The target is the MxaD protein from Pseudomonadota.

Target sequence: MKPMLILTALLFASVSLAHGPTPQKVVETVEIAAPVDRVWNAVKDFGAIAQWNPALAKSESTGGNTTGEKRILHFPNGEQLTEELDAYDPAAHEYTYRLGKDNVKALPASSYSAVLKVKATETGSQIEWKSRLYRGDTGNFPPDELNDEAAVAAMQRFFRAGLDNLKKSLGPLE

Starting antibody Fv, numbered sequentially along each chain: VH: QITLKESGPTLVKPTQTLTLTCTFSGFSLSSSGIYPSWIRQPPGKALEWLALILGNGSEINNPSLKSRLTVTKDTSKNQVVLTMTNMDPVDTATYYCARNDLVEGFQYWGQGTLVTVSS VL: DIQMTQSPSSLSTSVGDRVTITCRASQGIDNELAWYQQKPGKAPKLLIYENKPASSGVASRFSGSGSGTDFTFTISSLQPEDVATYFCQQDYTSSITFGQGTKLEIK

The predicted pose of the binder on its target:
Amino acid sequence: MKPMLILTALLFASVSLAHGPTPQKVVETVEIAAPVDRVWNAVKDFGAIAQWNPALAKSESTGGNTTGEKRILHFPNGEQLTEELDAYDPAAHEYTYRLGKDNVKALPASSYSAVLKVKATETGSQIEWKSRLYRGDTGNFPPDELNDEAAVAAMQRFFRAGLDNLKKSLGPLE
Amino acid sequence: QITLKESGPTLVKPTQTLTLTCTFSGFSLSSSGIYPSWIRQPPGKALEWLALILGNGSEINNPSLKSRLTVTKDTSKNQVVLTMTNMDPVDTATYYCARNDLVEGFQYWGQGTLVTVSS
Amino acid sequence: DIQMTQSPSSLSTSVGDRVTITCRASQGIDNELAWYQQKPGKAPKLLIYENKPASSGVASRFSGSGSGTDFTFTISSLQPEDVATYFCQQDYTSSITFGQGTKLEIK
Repeated sequence: MKPMLILTALLFASVSLAHGPTPQKVVETVEIAAPVDRVWNAVKDFGAIAQWNPALAKSESTGGNTTGEKRILHFPNGEQLTEELDAYDPAAHEYTYRLGKDNVKALPASSYSAVLKVKATETGSQIEWKSRLYRGDTGNFPPDELNDEAAVAAMQRFFRAGLDNLKKSLGPLE
Repeated sequence: QITLKESGPTLVKPTQTLTLTCTFSGFSLSSSGIYPSWIRQPPGKALEWLALILGNGSEINNPSLKSRLTVTKDTSKNQVVLTMTNMDPVDTATYYCARNDLVEGFQYWGQGTLVTVSS
Repeated sequence: DIQMTQSPSSLSTSVGDRVTITCRASQGIDNELAWYQQKPGKAPKLLIYENKPASSGVASRFSGSGSGTDFTFTISSLQPEDVATYFCQQDYTSSITFGQGTKLEIK
């Protein structure tokens, strides 16, 4: 059993390295000891994401929270991305957006869509931030910096930076 | 309002190449987060996904048809083009274009165009 | 590819009845599954995505549940306008696949 599993793993690793792009999934959550409306107020403005996500140097938009609104994300390395709002449901405390033009130097993903939702819990609120994405190099043999793992890790870091900061800023009051 | 419309020939002969165009309105194909897709349905049968095109221009094709399919986009015309070579009577189907959004599914479909392959 | 198997292939029941249609994936797909309604001569209409209504226009009698390999679509109280063929579809991978469909009729 164990010697066969080791041999099988080596054989499968060799065979599984060459395939076309598959969508990846990132889901991050945070529990915040604050009412749902207070948490939603912190994240509800599509264009204001840099106010709560320290992964960004700044963010800008034309304003509003309507389908088709665009936001420009400016990263500390000087690169930028544009994202477009697809759906905005303030009653459900939820919005959905997608990547505009890719820039793998800002984020090593070629495409993605995402949803951010806030819901009430018995002890406060939960934010769920979910994305589906493709790696930055969609060829069969992507370099390590543009492979599936690189895309997932970068999106996870981006989500965690914002969510962890929101927990600190919206947590217990003095 | 978002709309999709298929256009192209409705009758082709066996061995010919089919070219279908999908014209999009209400949004721009210049966005990377939109995945135009082609899906067909033979009369009375299940839907069969053919291909999609990623924002960077990469195409992903149904493996069983990969050698016969090409999908391209023209962002200046807001169009996506399907080319399918070596048509056969078994390829007779209604051809749909649709828009995929990975977190919202196929919300938008064209009305479809029936393509008949016969002598 | 991930095979999607629906059951039953057809169903005839009465207005007001609860309808249950199942879909099984040949391997785990998390919750990356959609349910479509298709009426004759029309394109499919997305009703349920990831077990949630696809839009606010989807009637509340339609629901979906399940994860992994086994999924259920439910119409809580069948209406005359629900006569259609219903399909499941996975997008867990880029090689998208559909179920063979369930034809729903009223007695």

All structures and outcomes below are computed predictions, and none has been checked by experiment.

## Mutant 1: VH S32N, VL D30S, VL E32Y

VH S32 hydrogen-bonds to the target's G100, D102 and S111 and rests against its L99. VL D30 forms a salt bridge with target K25, and VL E32 with both K25 and R132.

Together, the mutations are expected to reduce affinity, so the starting design remains the incumbent, the best so far. VH N32 keeps much of the serine's bonding, but VL S30 makes no lasting contact and VL Y32 only packs against the two basic residues. Losing the salt bridges without replacement is a plausible cause, though no mutation is isolated.

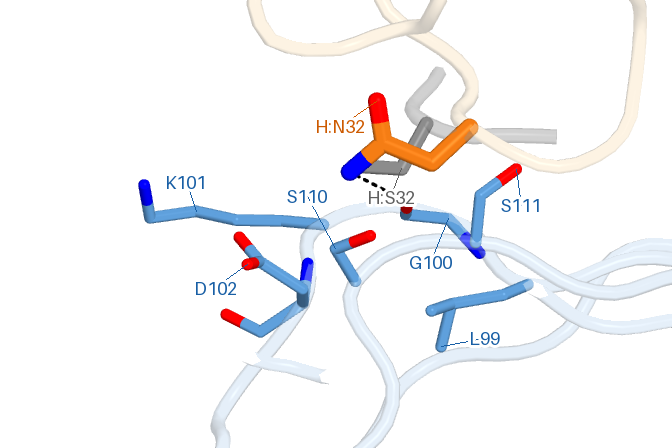
VH S32N beside target L99, G100, D102 and S111, with the old side chain gray, the new one orange and target residues blue. In every panel, a dashed line is a polar contact in that particular model; the text follows the consensus of the predictions, so the two can differ.

## Mutant 2: VL S94M

VL S94 hydrogen-bonds to the backbone of target P21. Methionine brings a large predicted loss. The mutant cannot be placed reliably on the target, so there are no contacts to explain it, but the site may need a small polar side chain.

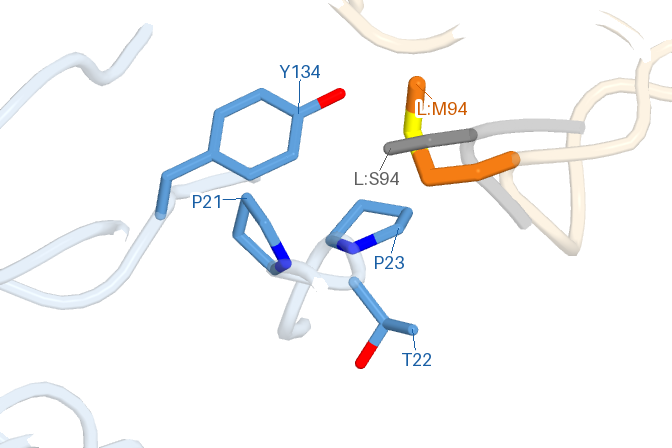
VL S94M near target P21, T22, P23 and Y134.

## Mutant 3: VH S31Y, VL Y92D, VL S94F

VH S31 hydrogen-bonds to target R98 and the L99 backbone. VL Y92 grazes target P23 and R132, while VL S94 bonds to the P21 backbone.

The calculation strongly disfavors this set. VH Y31 trades the serine's hydrogen bonds for others to target K70 and E84, VL D92 stays marginal, and VL F94 leans on target T22 without the P21 bond. The new aromatic contacts may not make up for the lost bonds to the target's backbone.

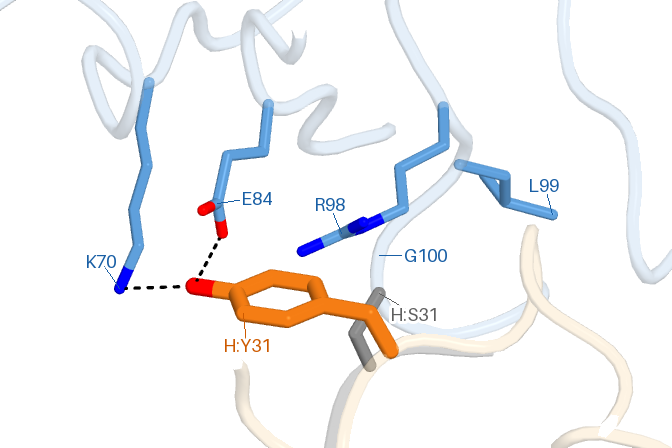
VH S31Y among target K70, E84, R98 and G100.

## Mutant 4: VH N56D

VH N56 hydrogen-bonds to target T138. Predicted affinity is essentially unchanged with aspartate, and the incumbent stays. The similarly shaped side chain keeps the bond, which probably explains the tolerance.

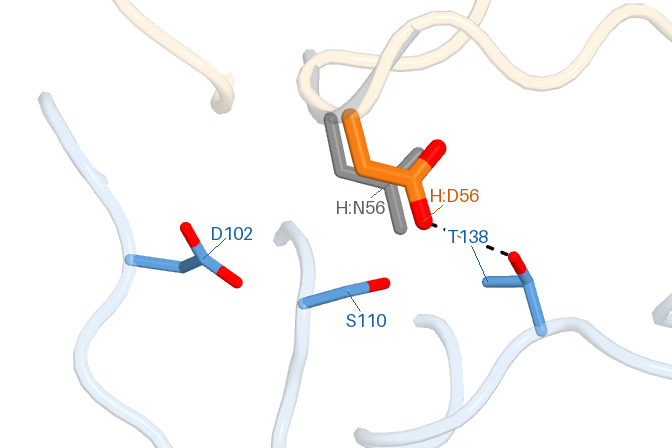
VH N56D beside target D102, S110 and T138.

## Mutant 5: VH N56Y

The same partner of target T138 now becomes tyrosine. The result is a predicted loss. The ring only brushes target K101, D102 and S110, and the missing T138 bond seems to outweigh new contacts from VH S32 and VH Y35 to target S111.

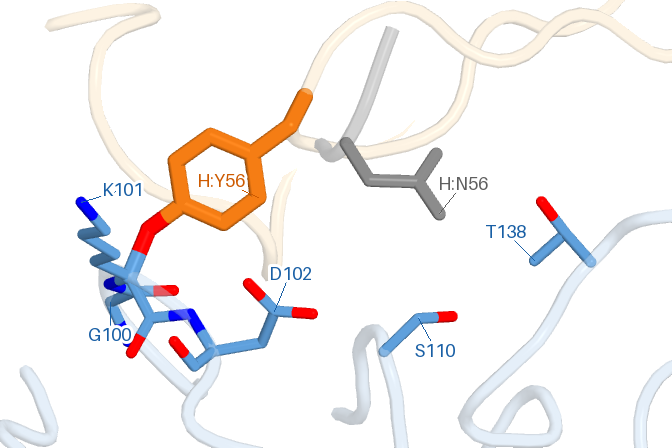
VH N56Y near target K101, D102, S110 and T138.

## Mutant 6: VL D91S

VL D91 holds target R132 through a salt bridge and a backbone hydrogen bond. Serine is expected to reduce affinity. The backbone bond survives while the salt bridge disappears, suggesting that the charge itself contributes.

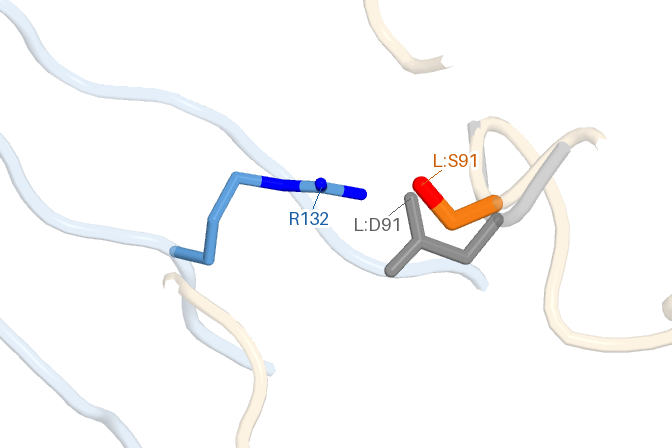
VL D91S next to target R132.

## Mutant 7: VH L54E

VH L54 lies against target Y134 and T138. Glutamate is heavily disfavored by the calculation. No dependable bound structure emerges, so the reason is a guess: burying a charge where leucine used to pack would be costly.

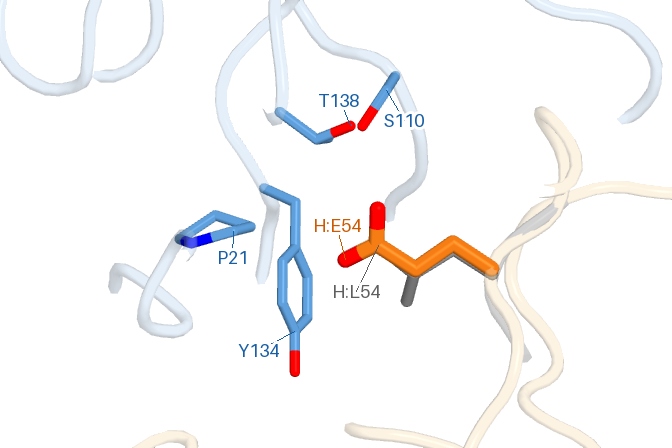
VH L54E near target P21, Y134 and T138.

## Mutant 8: VH D101T

VH D101, in CDR-H3, sits close to another acid, target D86. Threonine is expected to enhance affinity, and this mutant becomes the incumbent.

VH T101 makes only glancing contact with target D86 and S113, while VH L102 gains packing against target P23. The benefit probably comes from relieving charge repulsion, which requires no new bond.

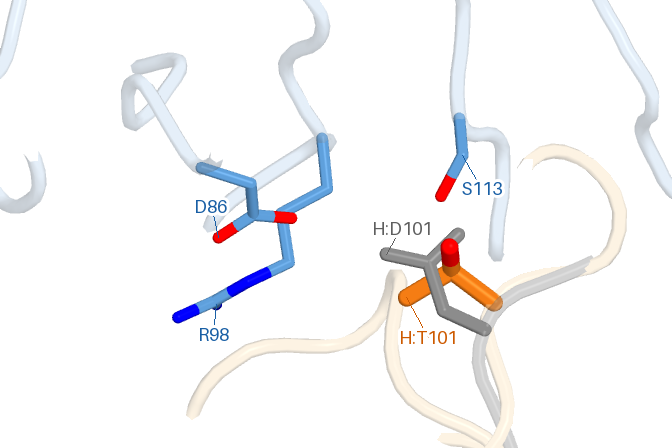
VH D101T beside target D86, R98 and S113.

## Mutant 9: VH S32T, VL E32D, VL E50L

In the new incumbent, VH S32 bonds to the backbone of target G100. VL E32 forms salt bridges with target K25, K130 and R132, and VL E50 also pairs with K130.

A large predicted loss follows. VH T32 retains the G100 bonds, but the shorter VL D32 reaches only target K25, and VL L50 has no stable partner. A salt bridge from VH R99 to target D86 also goes. Leaving target K130 without either acid may account for part of the damage.

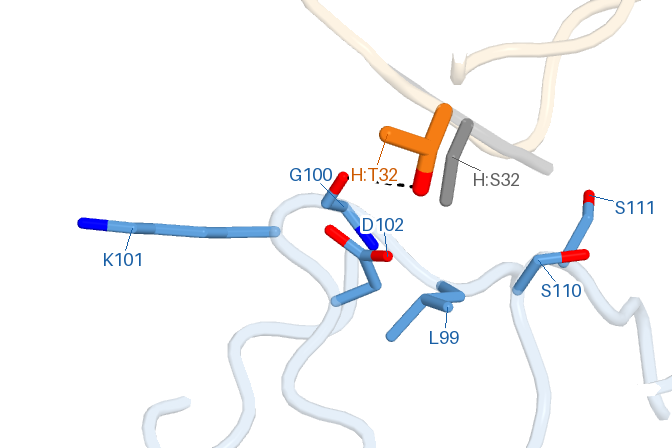
VH S32T near target L99, G100, D102 and S111.

## Mutant 10: VH Y35I, VL N31D, VL E32Q

VH Y35 packs against target S111 and Y134. VL N31 hydrogen-bonds to target K25, and VL E32 pairs with target K25, K130 and R132.

The calculation strongly favors the combination, and all three mutations join VH D101T in the incumbent. VH I35 keeps the S111 contact. VL D31 takes over the salt bridge to target K25, while VL Q32 hydrogen-bonds to that lysine and still lies against R132. Nearby, VH L102 loses target P23 but gains S113 and L133.

Relocating the negative charge and reseating CDR-H3 may both help. With some salt bridges lost, however, the contacts do not fully explain so large a predicted gain, and no single mutation can take the credit.

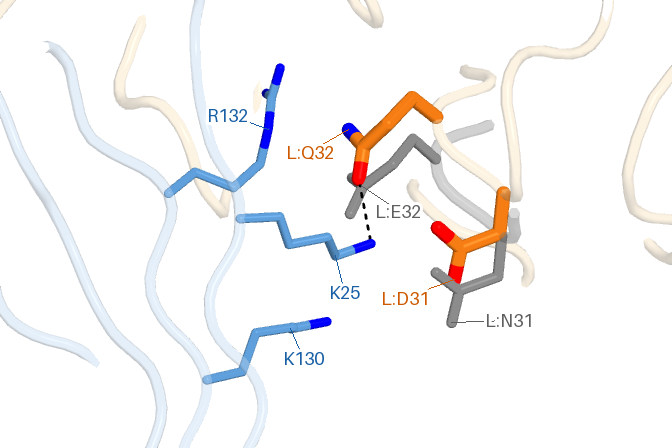
VL E32Q and VL N31D beside target K25, K130 and R132.

## Mutant 11: VH G55S, VH L102W, VL T93M

The VH G55 backbone bonds to target S111. VH L102 nestles against target R132, L133 and Y134, with backbone bonds to S113 and R132. VL T93 skims target P23.

This mutant is expected to reduce affinity. VH S55 bonds to target D102 instead, VH W102 reaches target P23 but gives up S113 and L133, and VL M93 remains peripheral. VH V103 also loses its backbone bond to target S113, hinting that the bulky tryptophan displaces the loop.

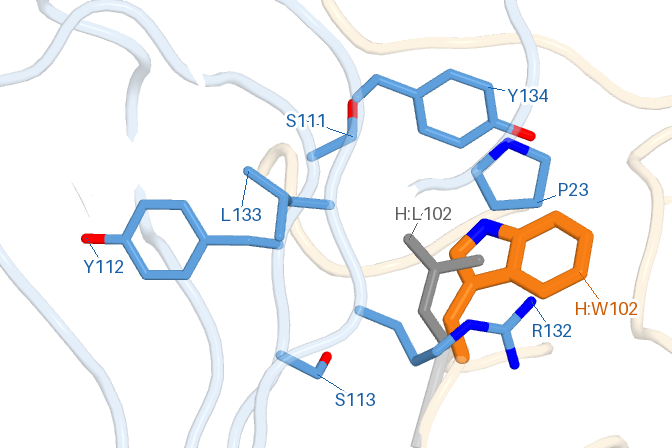
VH L102W among target P23, S113, R132, L133 and Y134.

## Mutant 12: VH E104M

VH E104 rests on target T96, close to the like-charged D86. The calculation shows no real preference for methionine, so it is not carried forward. VH M104 packs against both residues, and the contacts do not reveal why removing an acid helps at VH 101 but not here.

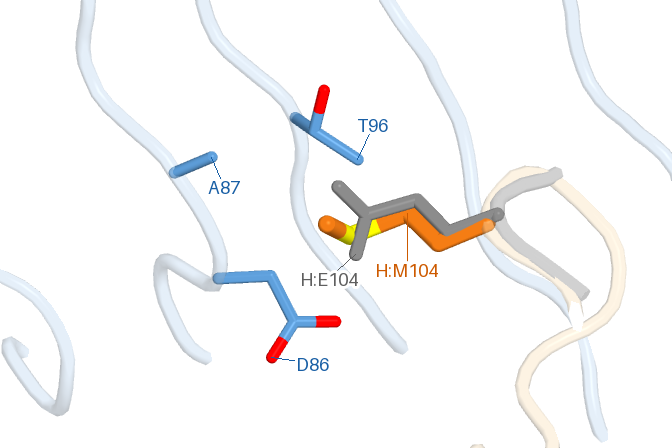
VH E104M beside target D86, A87 and T96.

## Mutant 13: VH T101E, VH V103Y, VL T93V

VH T101 lightly contacts target D86, R98 and S113, as VL T93 does target P23. VH V103 fits against target S113, A114, V115, S131 and R132.

Predicted affinity drops sharply. VH E101 puts an acid back beside target D86, VH Y103 gains target K130 but loses S113 and A114, and VL V93 changes little. Renewed repulsion and an oversized ring are both plausible causes.

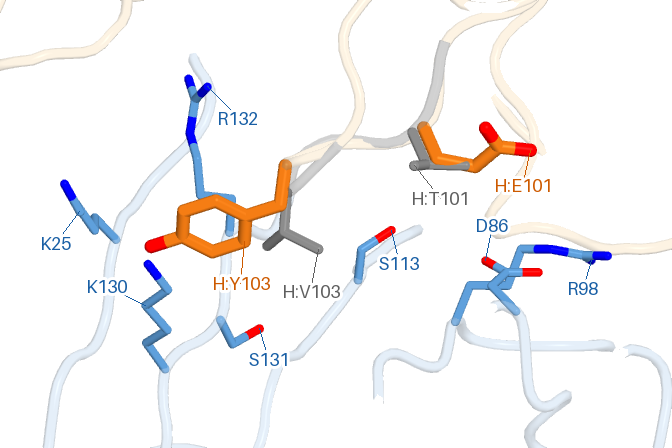
VH V103Y and VH T101E near target D86, S113, K130 and R132.

## Mutant 14: VH S31K, VH R99E, VL Y92I

VH S31 bonds to target R98 and L99. VH R99 pairs with target D86 but lies near the positive R98, and VL Y92 grazes target P23 and R132.

The set is disfavored by the calculation. New salt bridges link VH K31 to target E84 and VH E99 to target R98, while VL I92 stays marginal. Yet the serine's bonds and the D86 pairing vanish, along with backbone bonds to target L99 and S111. That network is apparently worth more than the new charge pairs.

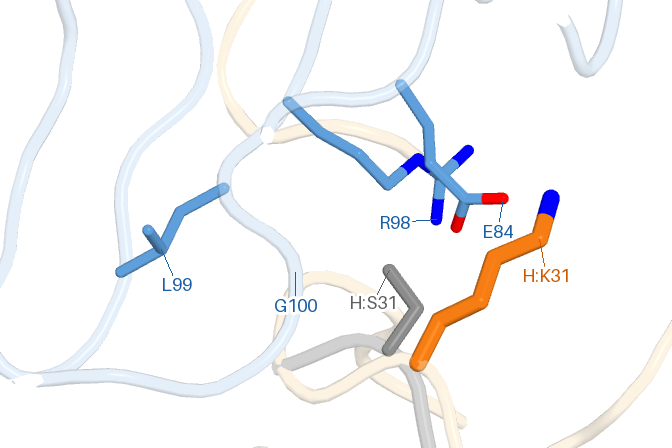
VH S31K near target E84, R98, L99 and G100.

## Mutant 15: VH L54F, VH I60V, VH E104S

VH L54 contacts target Y134 and T138, VH I60 touches target P21, and VH E104 lies on target T96 near D86.

Predicted affinity holds about level, and the incumbent is retained. VH F54 keeps the leucine's partners and adds target P21, which VH V60 still touches, while VH S104 scarcely reaches T96. Extra packing may offset the backbone bonds lost at target L99 and S111.

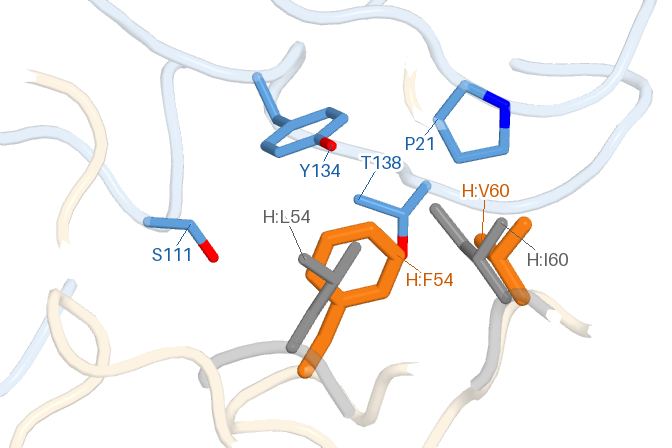
VH L54F and VH I60V beside target P21, S111, Y134 and T138.

## The final design

Mutant 10 is the best overall. It carries VH Y35I, VH D101T, VL N31D and VL E32Q, with a confidently modelled interface and a large predicted gain over the start.

Final sequence: VH: QITLKESGPTLVKPTQTLTLTCTFSGFSLSSSGIIPSWIRQPPGKALEWLALILGNGSEINNPSLKSRLTVTKDTSKNQVVLTMTNMDPVDTATYYCARNTLVEGFQYWGQGTLVTVSS VL: DIQMTQSPSSLSTSVGDRVTITCRASQGIDDQLAWYQQKPGKAPKLLIYENKPASSGVASRFSGSGSGTDFTFTISSLQPEDVATYFCQQDYTSSITFGQGTKLEIK

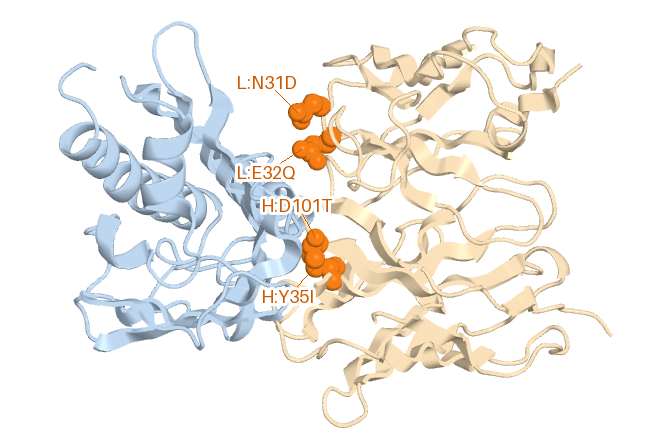
The final complex, with the target pale blue, the binder pale orange and side chains that differ from the start as orange spheres.

## What MxaD wants from a binder

Opposite the target's basic K25, K130 and R132, the predictions favor acids at VL 31, VL 50 and VL 91 respectively, with neutral glutamine accommodated at VL 32. Of these, only VL 91 is tested alone. Near target D86, they favor neutral threonine over an acid at VH 101, whereas VH 104 is permissive.

Modelled packing centers on VH L102 and VH V103, against the target strands bearing S113 and R132, and mutants that include a large aromatic at either position are disfavored. Beside target Y134, VH 54 appears to need a hydrophobic side chain such as leucine or phenylalanine.

The predictions also favor keeping compact hydrogen-bonding residues: serine at VL 94, asparagine or aspartate at VH 56 and, on the weaker evidence of combined mutations, serine at VH 31 and VH 32. They argue against adding bulk at these polar sites, placing an acid at VH 54, or stripping the VL acids without compensation.